The target is RL22 from Hepatospora eriocheir.

Target sequence: MSNSEVLNQNDERTFTVNFKNQVEDGLITSQSLIDFLKDKVKIRNRKEVAMNEIAYVDNETGINIVTKRENLHKQNLKKYLQRFLKTKGYGQFCRVSGDGSDLIEFQYRNVQQEETNEQ

Starting antibody Fv (heavy chain H: and light chain L:, each numbered sequentially; unprefixed residues are the target's): VH: QVQLVQSGGEVKKPGASVKVSCKASGYNFTKSNISWVRQAPGQGLEWMGWILTDDGSAKYAQKVQGRVSMTIDTHTSTANMELRSLRSDDTAVYYCAKHDIYEFLGFRNGVSEVWGQGTTVTVSS VL: DVVMTQSPLSLPVTLGQPASISCRSSQSLVNSNGNRKLSWFQQRPGQSPRRLIYKGSNRDSGVPDRFSGSGSGTDFTLKISRVEAEDVGVYYCMQTPQGPRTFGGGTKVEIK

A model of the two together, with the target as the first chain:
């Protein structure tokens, strides 16, 4: 218990993926994304390891992803999320945005005013 | 061309369940969003929920949460809505409607929203 | 849930005269990119609803140009410039961007 608590404090990372607008607009459910990530995300090329070591938590307007820092880096998570959007057919309309923190958002593209700082 | 054909009307007793089907044709069923809307006699439209036809995930209106289940069958291009524990105030015409998500996203304009013909459900003793 | 309030509930009109229907939402229906997430529907007697206007002001295919939508924020209007006999029915506004879709209570248009 105490060793687990120390490892969780120093070794654990929580990502927040926010897509409130897309849930409200009937484009995405949190369950759809969770199912996709459970099916696709691997640790050390093993899906079984990822299923045991990554927790996905539905928060109505998005999800939280909890795992050890070594298991999942932000860049890799963004790639999975971009793949999810492409699989849904939304790649031209939605982008994955981040600010260098553990917060990631899905954002609509503006066809007339494409945001240059969205990566 | 694009068409939603619903199952026939039903008479049910309070406490029973009803299942309304909505068969789609003329478009790619798994790339859409199906909404369910009901209309009590002499009343307005009430949205019940929607289902994503690619993965079967759904969201329900709060008023019917816990009593409604929406499902899809991709082999028959059919959406189903089941309403359980029926009450007399569930008497209504039930509609399914196809919603084009790409029009909402700004990718397409003027793609018709298509509604089924309606299914009358009467709940009486 | 976003509450949609329509007025009037009943709108008797003389043929050839204009008609105006108001819809008010409990929250803004305009998202950050300016899209208005409001549609107008017509339901003729005995028929399924038919969409007339989407995104606040865009007419659906096959909808006559006597129908127009306007408004922004929380206040929206459907106008019929010259009412025809075929326009009899109930008109509904519907919001799409704020949780579950919700409809206004309807406005019954009838010929005096």
């Amino acid at each position: 218990m105490s060793n687990s608590e120390v490892l969780n404090q120093n070794d654990e990372r929580t990502f927040t993926v926010n897509f409130k607008n897309q849930v409200e607009d009937g484009l995405i459910t949190s369950q759809s994304l969770i199912d996709f990530l459970k099916d696709k995300v691997k640790i050390r090329n093993r899906k079984e390891v990822a299923m045991n070591e990554i927790a996905y938590v539905d928060n109505e307007t998005g999800i939280n992803i909890v795992t050890k820092r070594e298991n999942l880096h932000k860049q890799n998570l963004k790639k999975y999320l971009q793949r999810f959007l492409k699989t849904k057919g939304y790649g031209q309309f939605c982008r994955v945005s981040g600010d260098g923190s553990d917060l990631i958002e899905f954002q609509y593209r503006n066809v007339q005013q494409e945001e240059t700082n969205e990566q | 061309q694009v068409q939603l054909v619903q199952s026939g009307g039903e008479v049910k007793k309070p406490g029973a369940s009803v299942k309304v089907s909505c068969k789609a044709s003329g478009y790619n069923f798994t790339k859409s969003n199906i909404s369910w809307v009901r209309q009590a006699p002499g009343q307005g439209l009430e949205w019940m929920g929607w289902i994503l036809t690619d993965d079967g995930s759904a969201k329900y209106a709060q008023k019917v949460q816990g009593r409604v289940s929406m499902t899809i069958d991709t082999h028959t291009s059919t959406a189903n809505m089941e309403l359980r524990s029926l009450r007399s105030d569930d008497t209504a015409v039930y509609y399914c409607a196809k919603h084009d998500i790409y029009e909402f996203l700004g990718f397409r304009n003027g793609v018709s929203e298509v509604w089924g013909q309606g299914t009358t459900v009467t709940v009486s003793s | 849930d976003v509450v949609m309030t329509q007025s009037p509930l009943s709108l008797p009109v003389t043929l050839g005269q204009p008609a105006s229907i108001s819809c008010r939402s409990s929250q803004s229906l305009v998202n950050s990119n300016g899209n208005r997430k409001l549609s107008w529907f017509q339901q003729r007697p005995g028929q399924s609803p038919r969409r007339l206007i989407y995104k606040g002001s865009n007419r659906d295919s096959g909808v006559p140009d006597r129908f127009s939508g306007s408004g922004s924020g929380t206040d929206f209007t459907l106008k019929i410039s010259r009412v025809e006999a075929e326009d009899v029915g109930v008109y509904y506004c519907m919001q799409t961007p704020q949780g579950p879709r919700t409809f206004g209570g309807g406005t019954k248009v009838e010929i005096k």

Nothing here was measured: every structure and every effect on binding is a computed prediction.

The H:H99R + L:N33D + L:G99S mutations boost predicted affinity over the starting design. In CDR-H3, H:His99 has no stable contact, whereas H:Arg99 hydrogen bonds to the backbone of Asp25. A long, positive side chain plausibly suits this acidic stretch of the target. Neither new light-chain residue makes a lasting contact, and position L:99 loses a slight touch on Glu24. The arginine is the likeliest contributor, though it is not tested alone. All three mutations are carried forward.

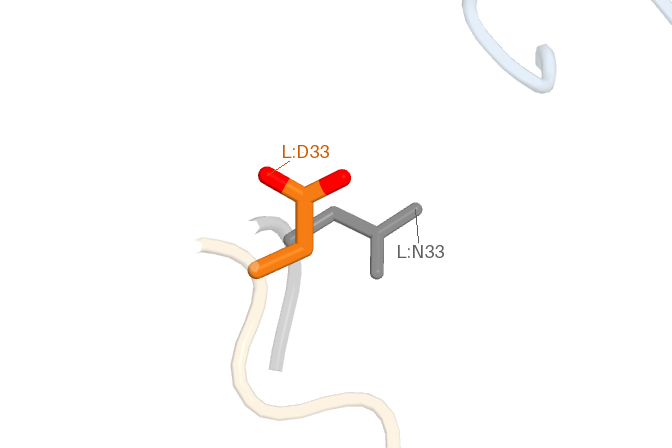
The L:N33D site, with the old binder laid onto the new pose and no target residue near enough to draw; close-ups show old side chains in gray, new ones in orange and target residues in blue. Here and below, any dashes link polar atoms that lie close in one sampled model; a bond that most other predictions lack is treated as absent in the text.

When H:I101W is applied to the best design so far, modelled binding persists essentially unchanged. H:Ile101 rests against Leu27, and the larger tryptophan reaches Tyr90 as well. However, the pose shifts and H:Arg99 loses its bond to Asp25, which may offset the added packing. Isoleucine stays.

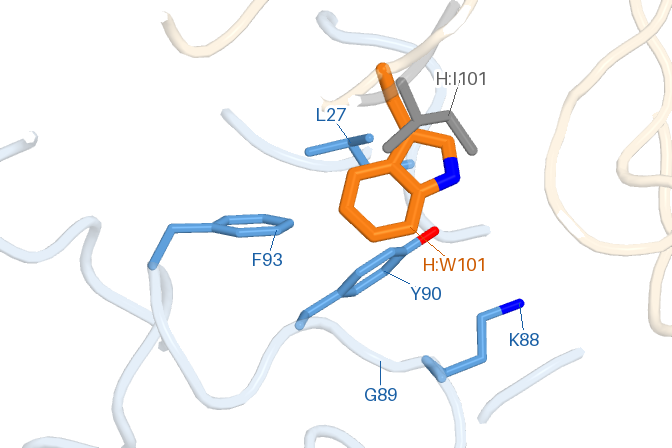
H:I101W, with target residues Leu27, Tyr90 and Phe93.

For the H:N33Y + H:L52F + H:G106R variant, predicted affinity declines sharply, and no reliable complex emerges. Beforehand, H:Asn33 hydrogen bonds to the Gly26 backbone, H:Leu52 lies against Ile28 and Thr29, and H:Gly106 has no settled contact. Two aromatic rings may crowd this closely fitted target loop, but the loss cannot be assigned to one mutation. The design is discarded.

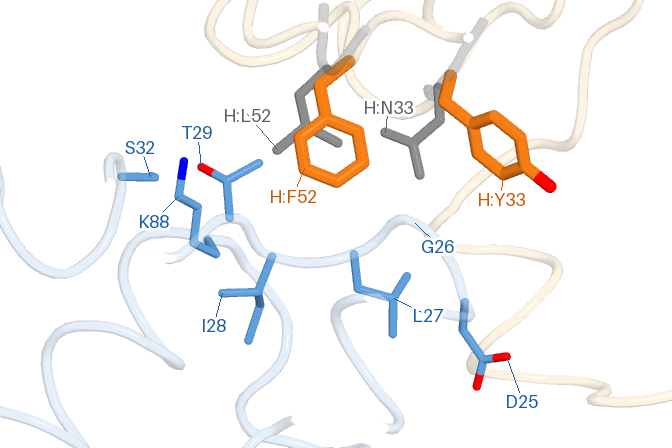
H:L52F and H:N33Y, with the target stretch from Asp25 to Thr29.

The H:R99E + H:I101L + L:K37Y mutations severely compromise predicted affinity, leaving the binder's placement uncertain. They alter the H:Arg99 bond to Asp25, the H:Ile101 packing on Leu27 and the salt bridge from L:Lys37 to Asp25. Removing two positive charges and adding a negative one beside Glu24 and Asp25 probably turns attraction into repulsion. None is kept.

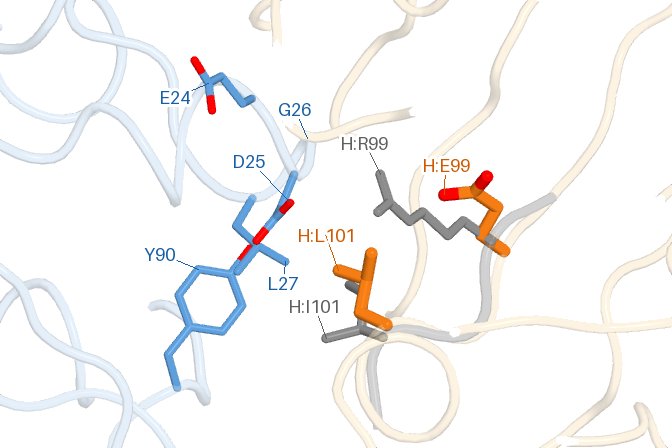
H:I101L and H:R99E, with target residues Glu24, Asp25, Gly26, Leu27 and Tyr90.

With H:D54S + H:D55S + H:L105I, binding should weaken greatly, and the model finds no dependable pose. Both CDR-H2 aspartates form salt bridges with Lys88, and H:Asp55 also hydrogen bonds to Ser32. Serine is shorter and uncharged, so it cannot supply that charge pairing. Isoleucine, which branches nearer the backbone, may also fit less well where H:Leu105 meets Leu27, Phe93 and Tyr108. The design is set aside.

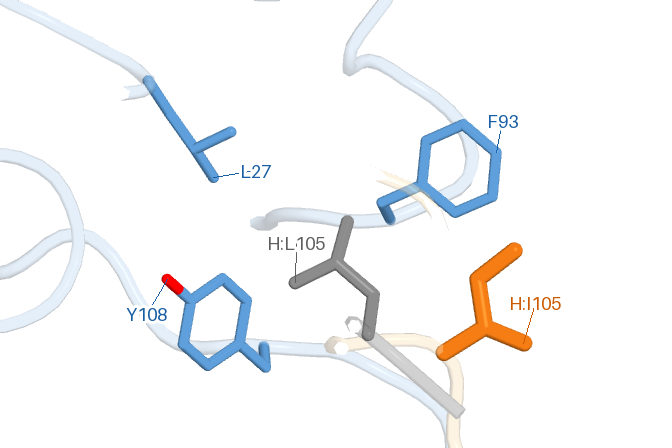
H:L105I laid onto the earlier design's pose, with target residues Leu27, Phe93 and Tyr108.

For the H:R99K + H:G106S + L:T96V variant, computed affinity holds steady. H:Lys99 only grazes Glu24 and Asp25, giving up arginine's hydrogen bond but keeping its charge. L:Val96 sits more firmly on Glu24 than threonine does, and H:Ser106 finds no partner. Elsewhere, L:Lys37 gains a salt bridge to Glu24 and H:Phe104 reaches Tyr108, while H:Phe107 leaves Phe93. The exchanges appear to balance, and the best design so far stands.

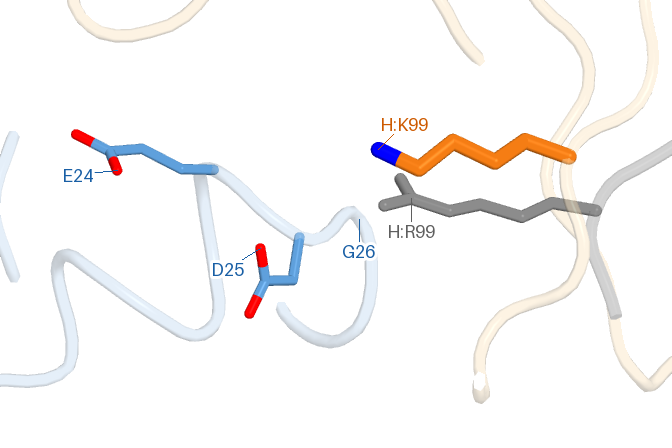
H:R99K, with target residues Glu24, Asp25 and Gly26.

The L:R101Y mutation raises predicted affinity. At this CDR-L3 position, arginine and tyrosine both hydrogen bond to the Glu24 backbone, so the positive charge is not needed for that contact. The visible gain is a hydrogen bond from L:Asn31 to Glu24. The ring may help seat the light-chain loops, although the contacts explain the result only in part. The mutation is carried forward.

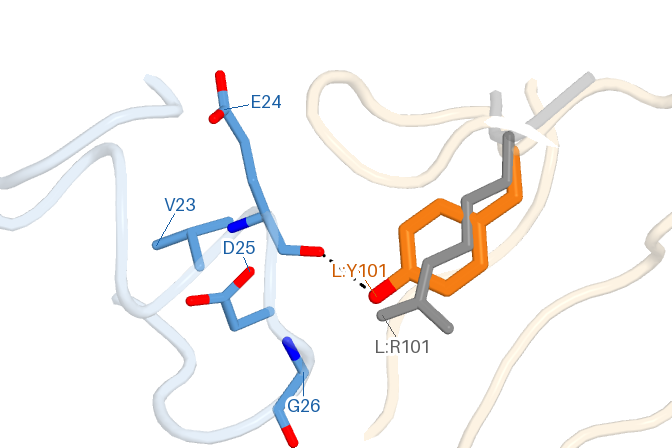
L:R101Y, with target residues Val23 through Gly26.

When H:Y102L + L:T96V + L:P97T is applied, the predicted hold on the target stays about the same. H:Leu102 lies against Phe93 as tyrosine does, and position L:96 still only brushes Glu24. Replacing proline frees a backbone amide, and L:Thr97 makes a main-chain hydrogen bond to Lys20, but the bond from L:Asn31 to Glu24 disappears. These mutations are not adopted.

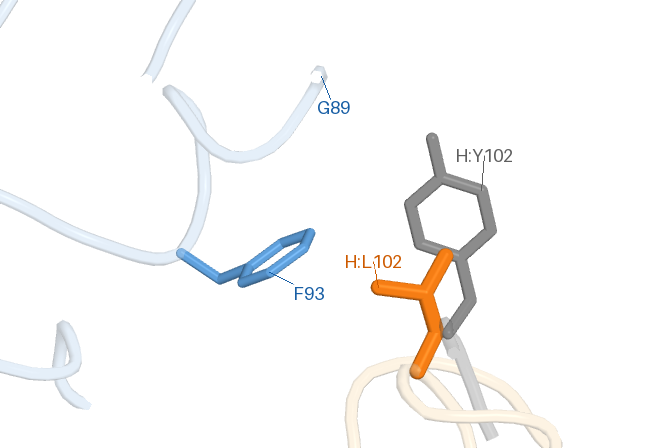
H:Y102L, with target residues Gly89 and Phe93.

For the H:Y102V variant, modelled affinity improves. Valine scarcely reaches Phe93, against which tyrosine packs, so direct contact does not account for the gain. The pose shifts, suggesting that a small, branched side chain lets CDR-H3 settle differently. This becomes the best design so far.

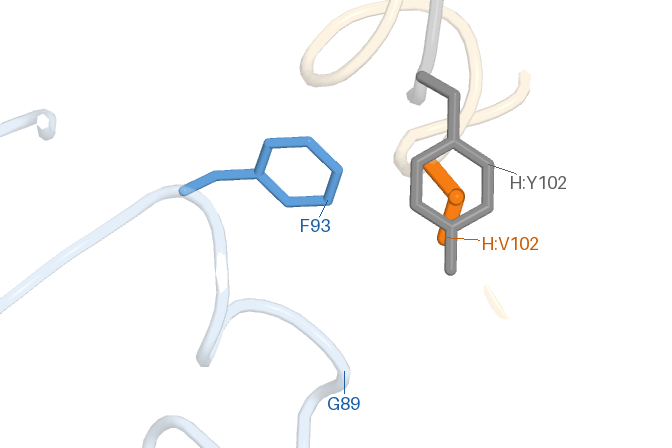
H:Y102V, with target residues Gly89 and Phe93.

The H:N33T + H:G106R + L:P97V mutations boost computed affinity. The compact H:Thr33 keeps asparagine's bond to the Gly26 backbone and also nestles against that residue. L:Val97, like threonine before it, makes a main-chain hydrogen bond to Lys20 that proline lacks. H:Arg106 only skims Phe93, Val111 and Glu114, but its presence here suggests that it did not cause the earlier collapse by itself.

Around these sites, H:Arg99 adds a bond to the Gly26 backbone, and L:Tyr101 adds one to Glu24 as L:Asn31 loses its own. L:Asp33 gives up its packing on Asn21 and no longer sits near the like charge of Asp25. The credit cannot be divided, and all three mutations are kept.

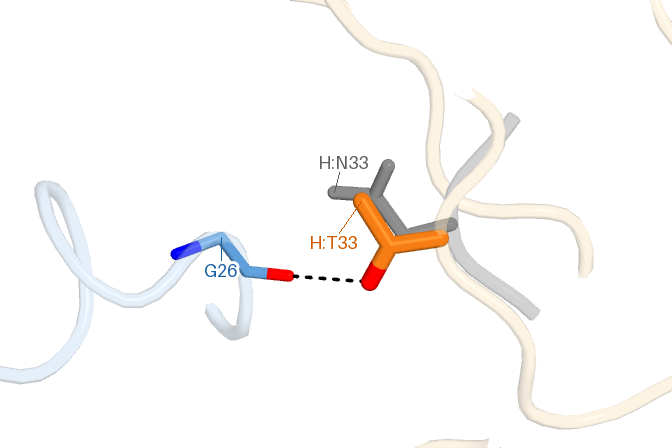
H:N33T, with target residue Gly26.

With H:K31E + H:L52D + H:R99G, binding is expected to weaken drastically, and no credible pose remains. H:Lys31 had bonded to the Lys88 backbone, H:Leu52 had covered Leu27 and Ile28, and H:Arg99 had held the backbone of Asp25 and Gly26. Glutamate cannot donate a hydrogen bond as lysine does, aspartate suits a nonpolar surface poorly, and glycine has no side chain. Any of these could contribute, and the design is dropped.

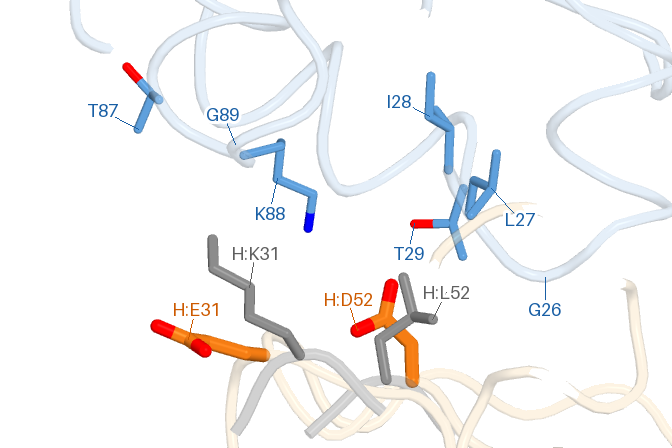
H:L52D and H:K31E, with target residues Gly26 through Thr29 and Thr87 through Gly89.

For the H:A58S + H:L105F + H:N109Y variant, predicted affinity is little changed. H:Phe105 retains leucine's contacts with Leu27, Tyr90, Phe93 and Tyr108 and extends to Cys94, so this patch seems to accept either side chain. H:Ser58 brushes Thr29 as alanine does, and H:Tyr109 only just reaches Glu115. L:Asp33 returns to Asn21, and with that comes close to the negative Asp25 again. The design is not taken forward.

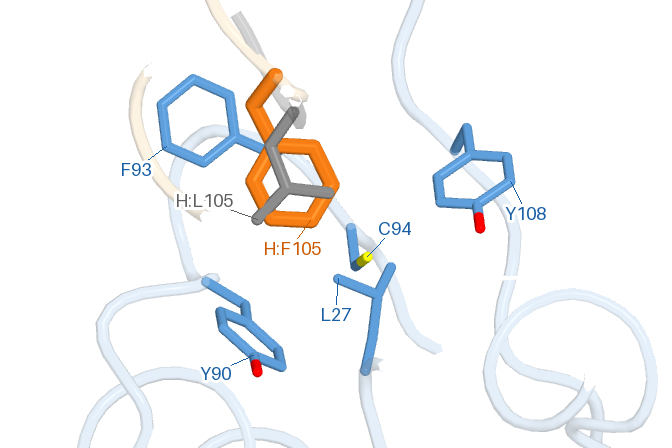
H:L105F, with target residues Leu27, Tyr90, Phe93, Cys94 and Tyr108.

The H:K31R + L:N31S + L:Y101E mutations spare modelled affinity. H:Arg31 preserves lysine's bond to the Lys88 backbone. L:Ser31 loses asparagine's bond to Asn21, and L:Glu101 gives up tyrosine's bonds and packing at Glu24. H:Arg99 also releases Gly26, while L:Gln98 gains a bond to Lys20 and L:Asp33 moves against Asn21, near Asp25. The contacts do not readily explain why these losses cost so little, but the light-chain side seems adaptable. The best design so far is retained.

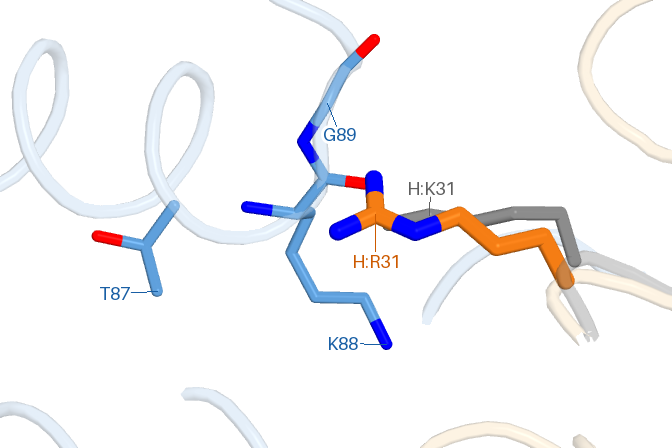
H:K31R, with target residues Thr87, Lys88 and Gly89.

When L:R36K is applied, binding should remain much as it is. Neither side chain at this CDR-L1 position makes lasting contact with the target, and the charge is conserved. Arginine stays.

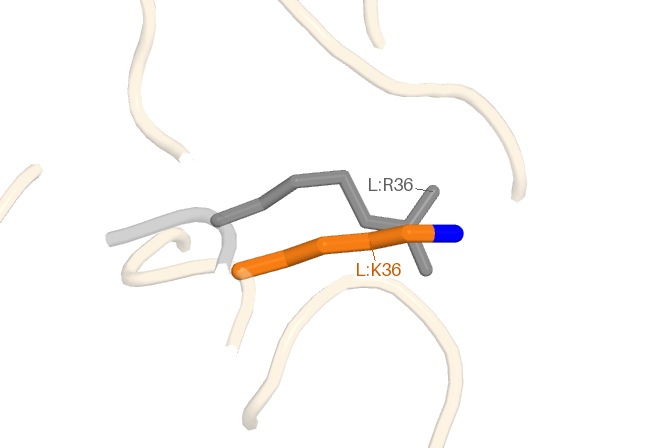
L:R36K, with no target residue near enough to draw.

For the H:D55Y + H:L105W + L:N31Y variant, predicted affinity falls steeply, and the complex cannot be modelled with confidence. Tyrosines replace H:Asp55, which engages Lys88 and Ser32, and L:Asn31, which bonds to Asn21. Tryptophan may also be too large for the patch that accepts leucine or phenylalanine at H:105. Both designs that remove H:Asp55 fare badly, but both also alter H:Leu105, so the causes remain entangled. The mutations are discarded.

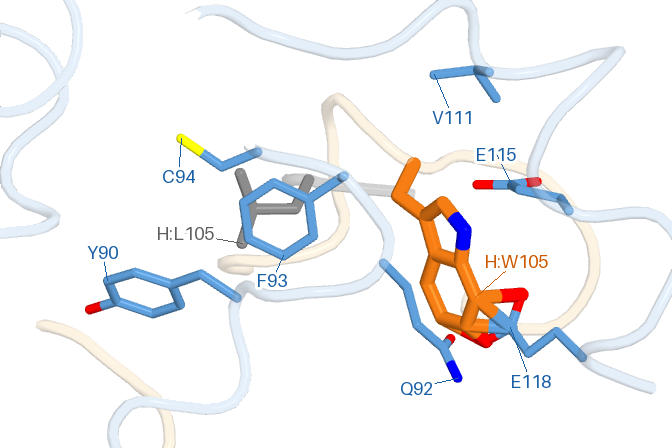
H:L105W, with target residues including Tyr90, Phe93, Cys94 and Val111.

The best design overall carries H:N33T + H:H99R + H:Y102V + H:G106R + L:N33D + L:P97V + L:G99S + L:R101Y. It has a confidently modelled interface and is predicted to bind far better than the starting antibody.

Its sequence is: VH: QVQLVQSGGEVKKPGASVKVSCKASGYNFTKSTISWVRQAPGQGLEWMGWILTDDGSAKYAQKVQGRVSMTIDTHTSTANMELRSLRSDDTAVYYCAKRDIVEFLRFRNGVSEVWGQGTTVTVSS VL: DVVMTQSPLSLPVTLGQPASISCRSSQSLVNSDGNRKLSWFQQRPGQSPRRLIYKGSNRDSGVPDRFSGSGSGTDFTLKISRVEAEDVGVYYCMQTVQSPYTFGGGTKVEIK

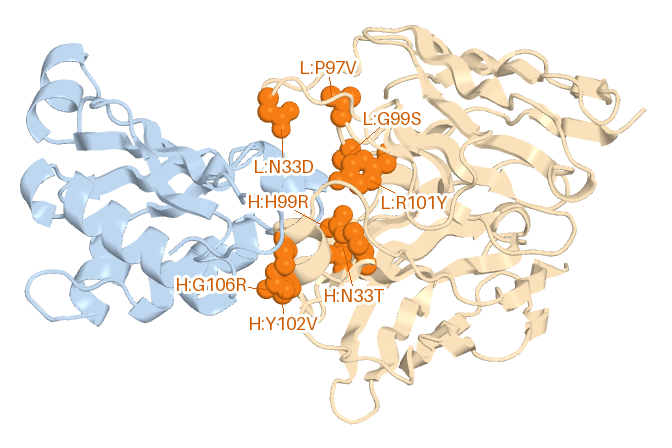
The whole final complex, with the target in pale blue, the binder in pale orange and the side chains that differ from the start as orange spheres.

The predictions favor a binder that matches the charges on this target. Positive side chains at H:99 and L:37 face the acidic Glu24 and Asp25, with H:Arg99 also bonding to the target backbone. Aspartates at H:54 and H:55 pair with Lys88, whose backbone accepts a bond from lysine or arginine at H:31.

The stretch from Gly26 to Thr29 favors a close fit, supplied by the small, polar H:Thr33 and H:Ser57 together with H:Trp50 and H:Leu52. The nonpolar patch of Leu27, Tyr90, Phe93 and Tyr108 suits hydrophobic CDR-H3 residues: H:Ile101, H:Phe104, and leucine or phenylalanine at H:105. Beside them, valine is preferred to tyrosine at H:102. On the light chain, tyrosine is favored over arginine at L:101, and a non-proline residue at L:97 allows a main-chain bond to Lys20.

The predictions disfavor designs that strip the charges facing Asp25 or Lys88, bury an acid against Leu27 and Ile28, or put large rings at H:33, H:52 and H:55, although each warning comes from mutations made in combination. Extra contact from a bigger side chain brings no predicted gain on its own.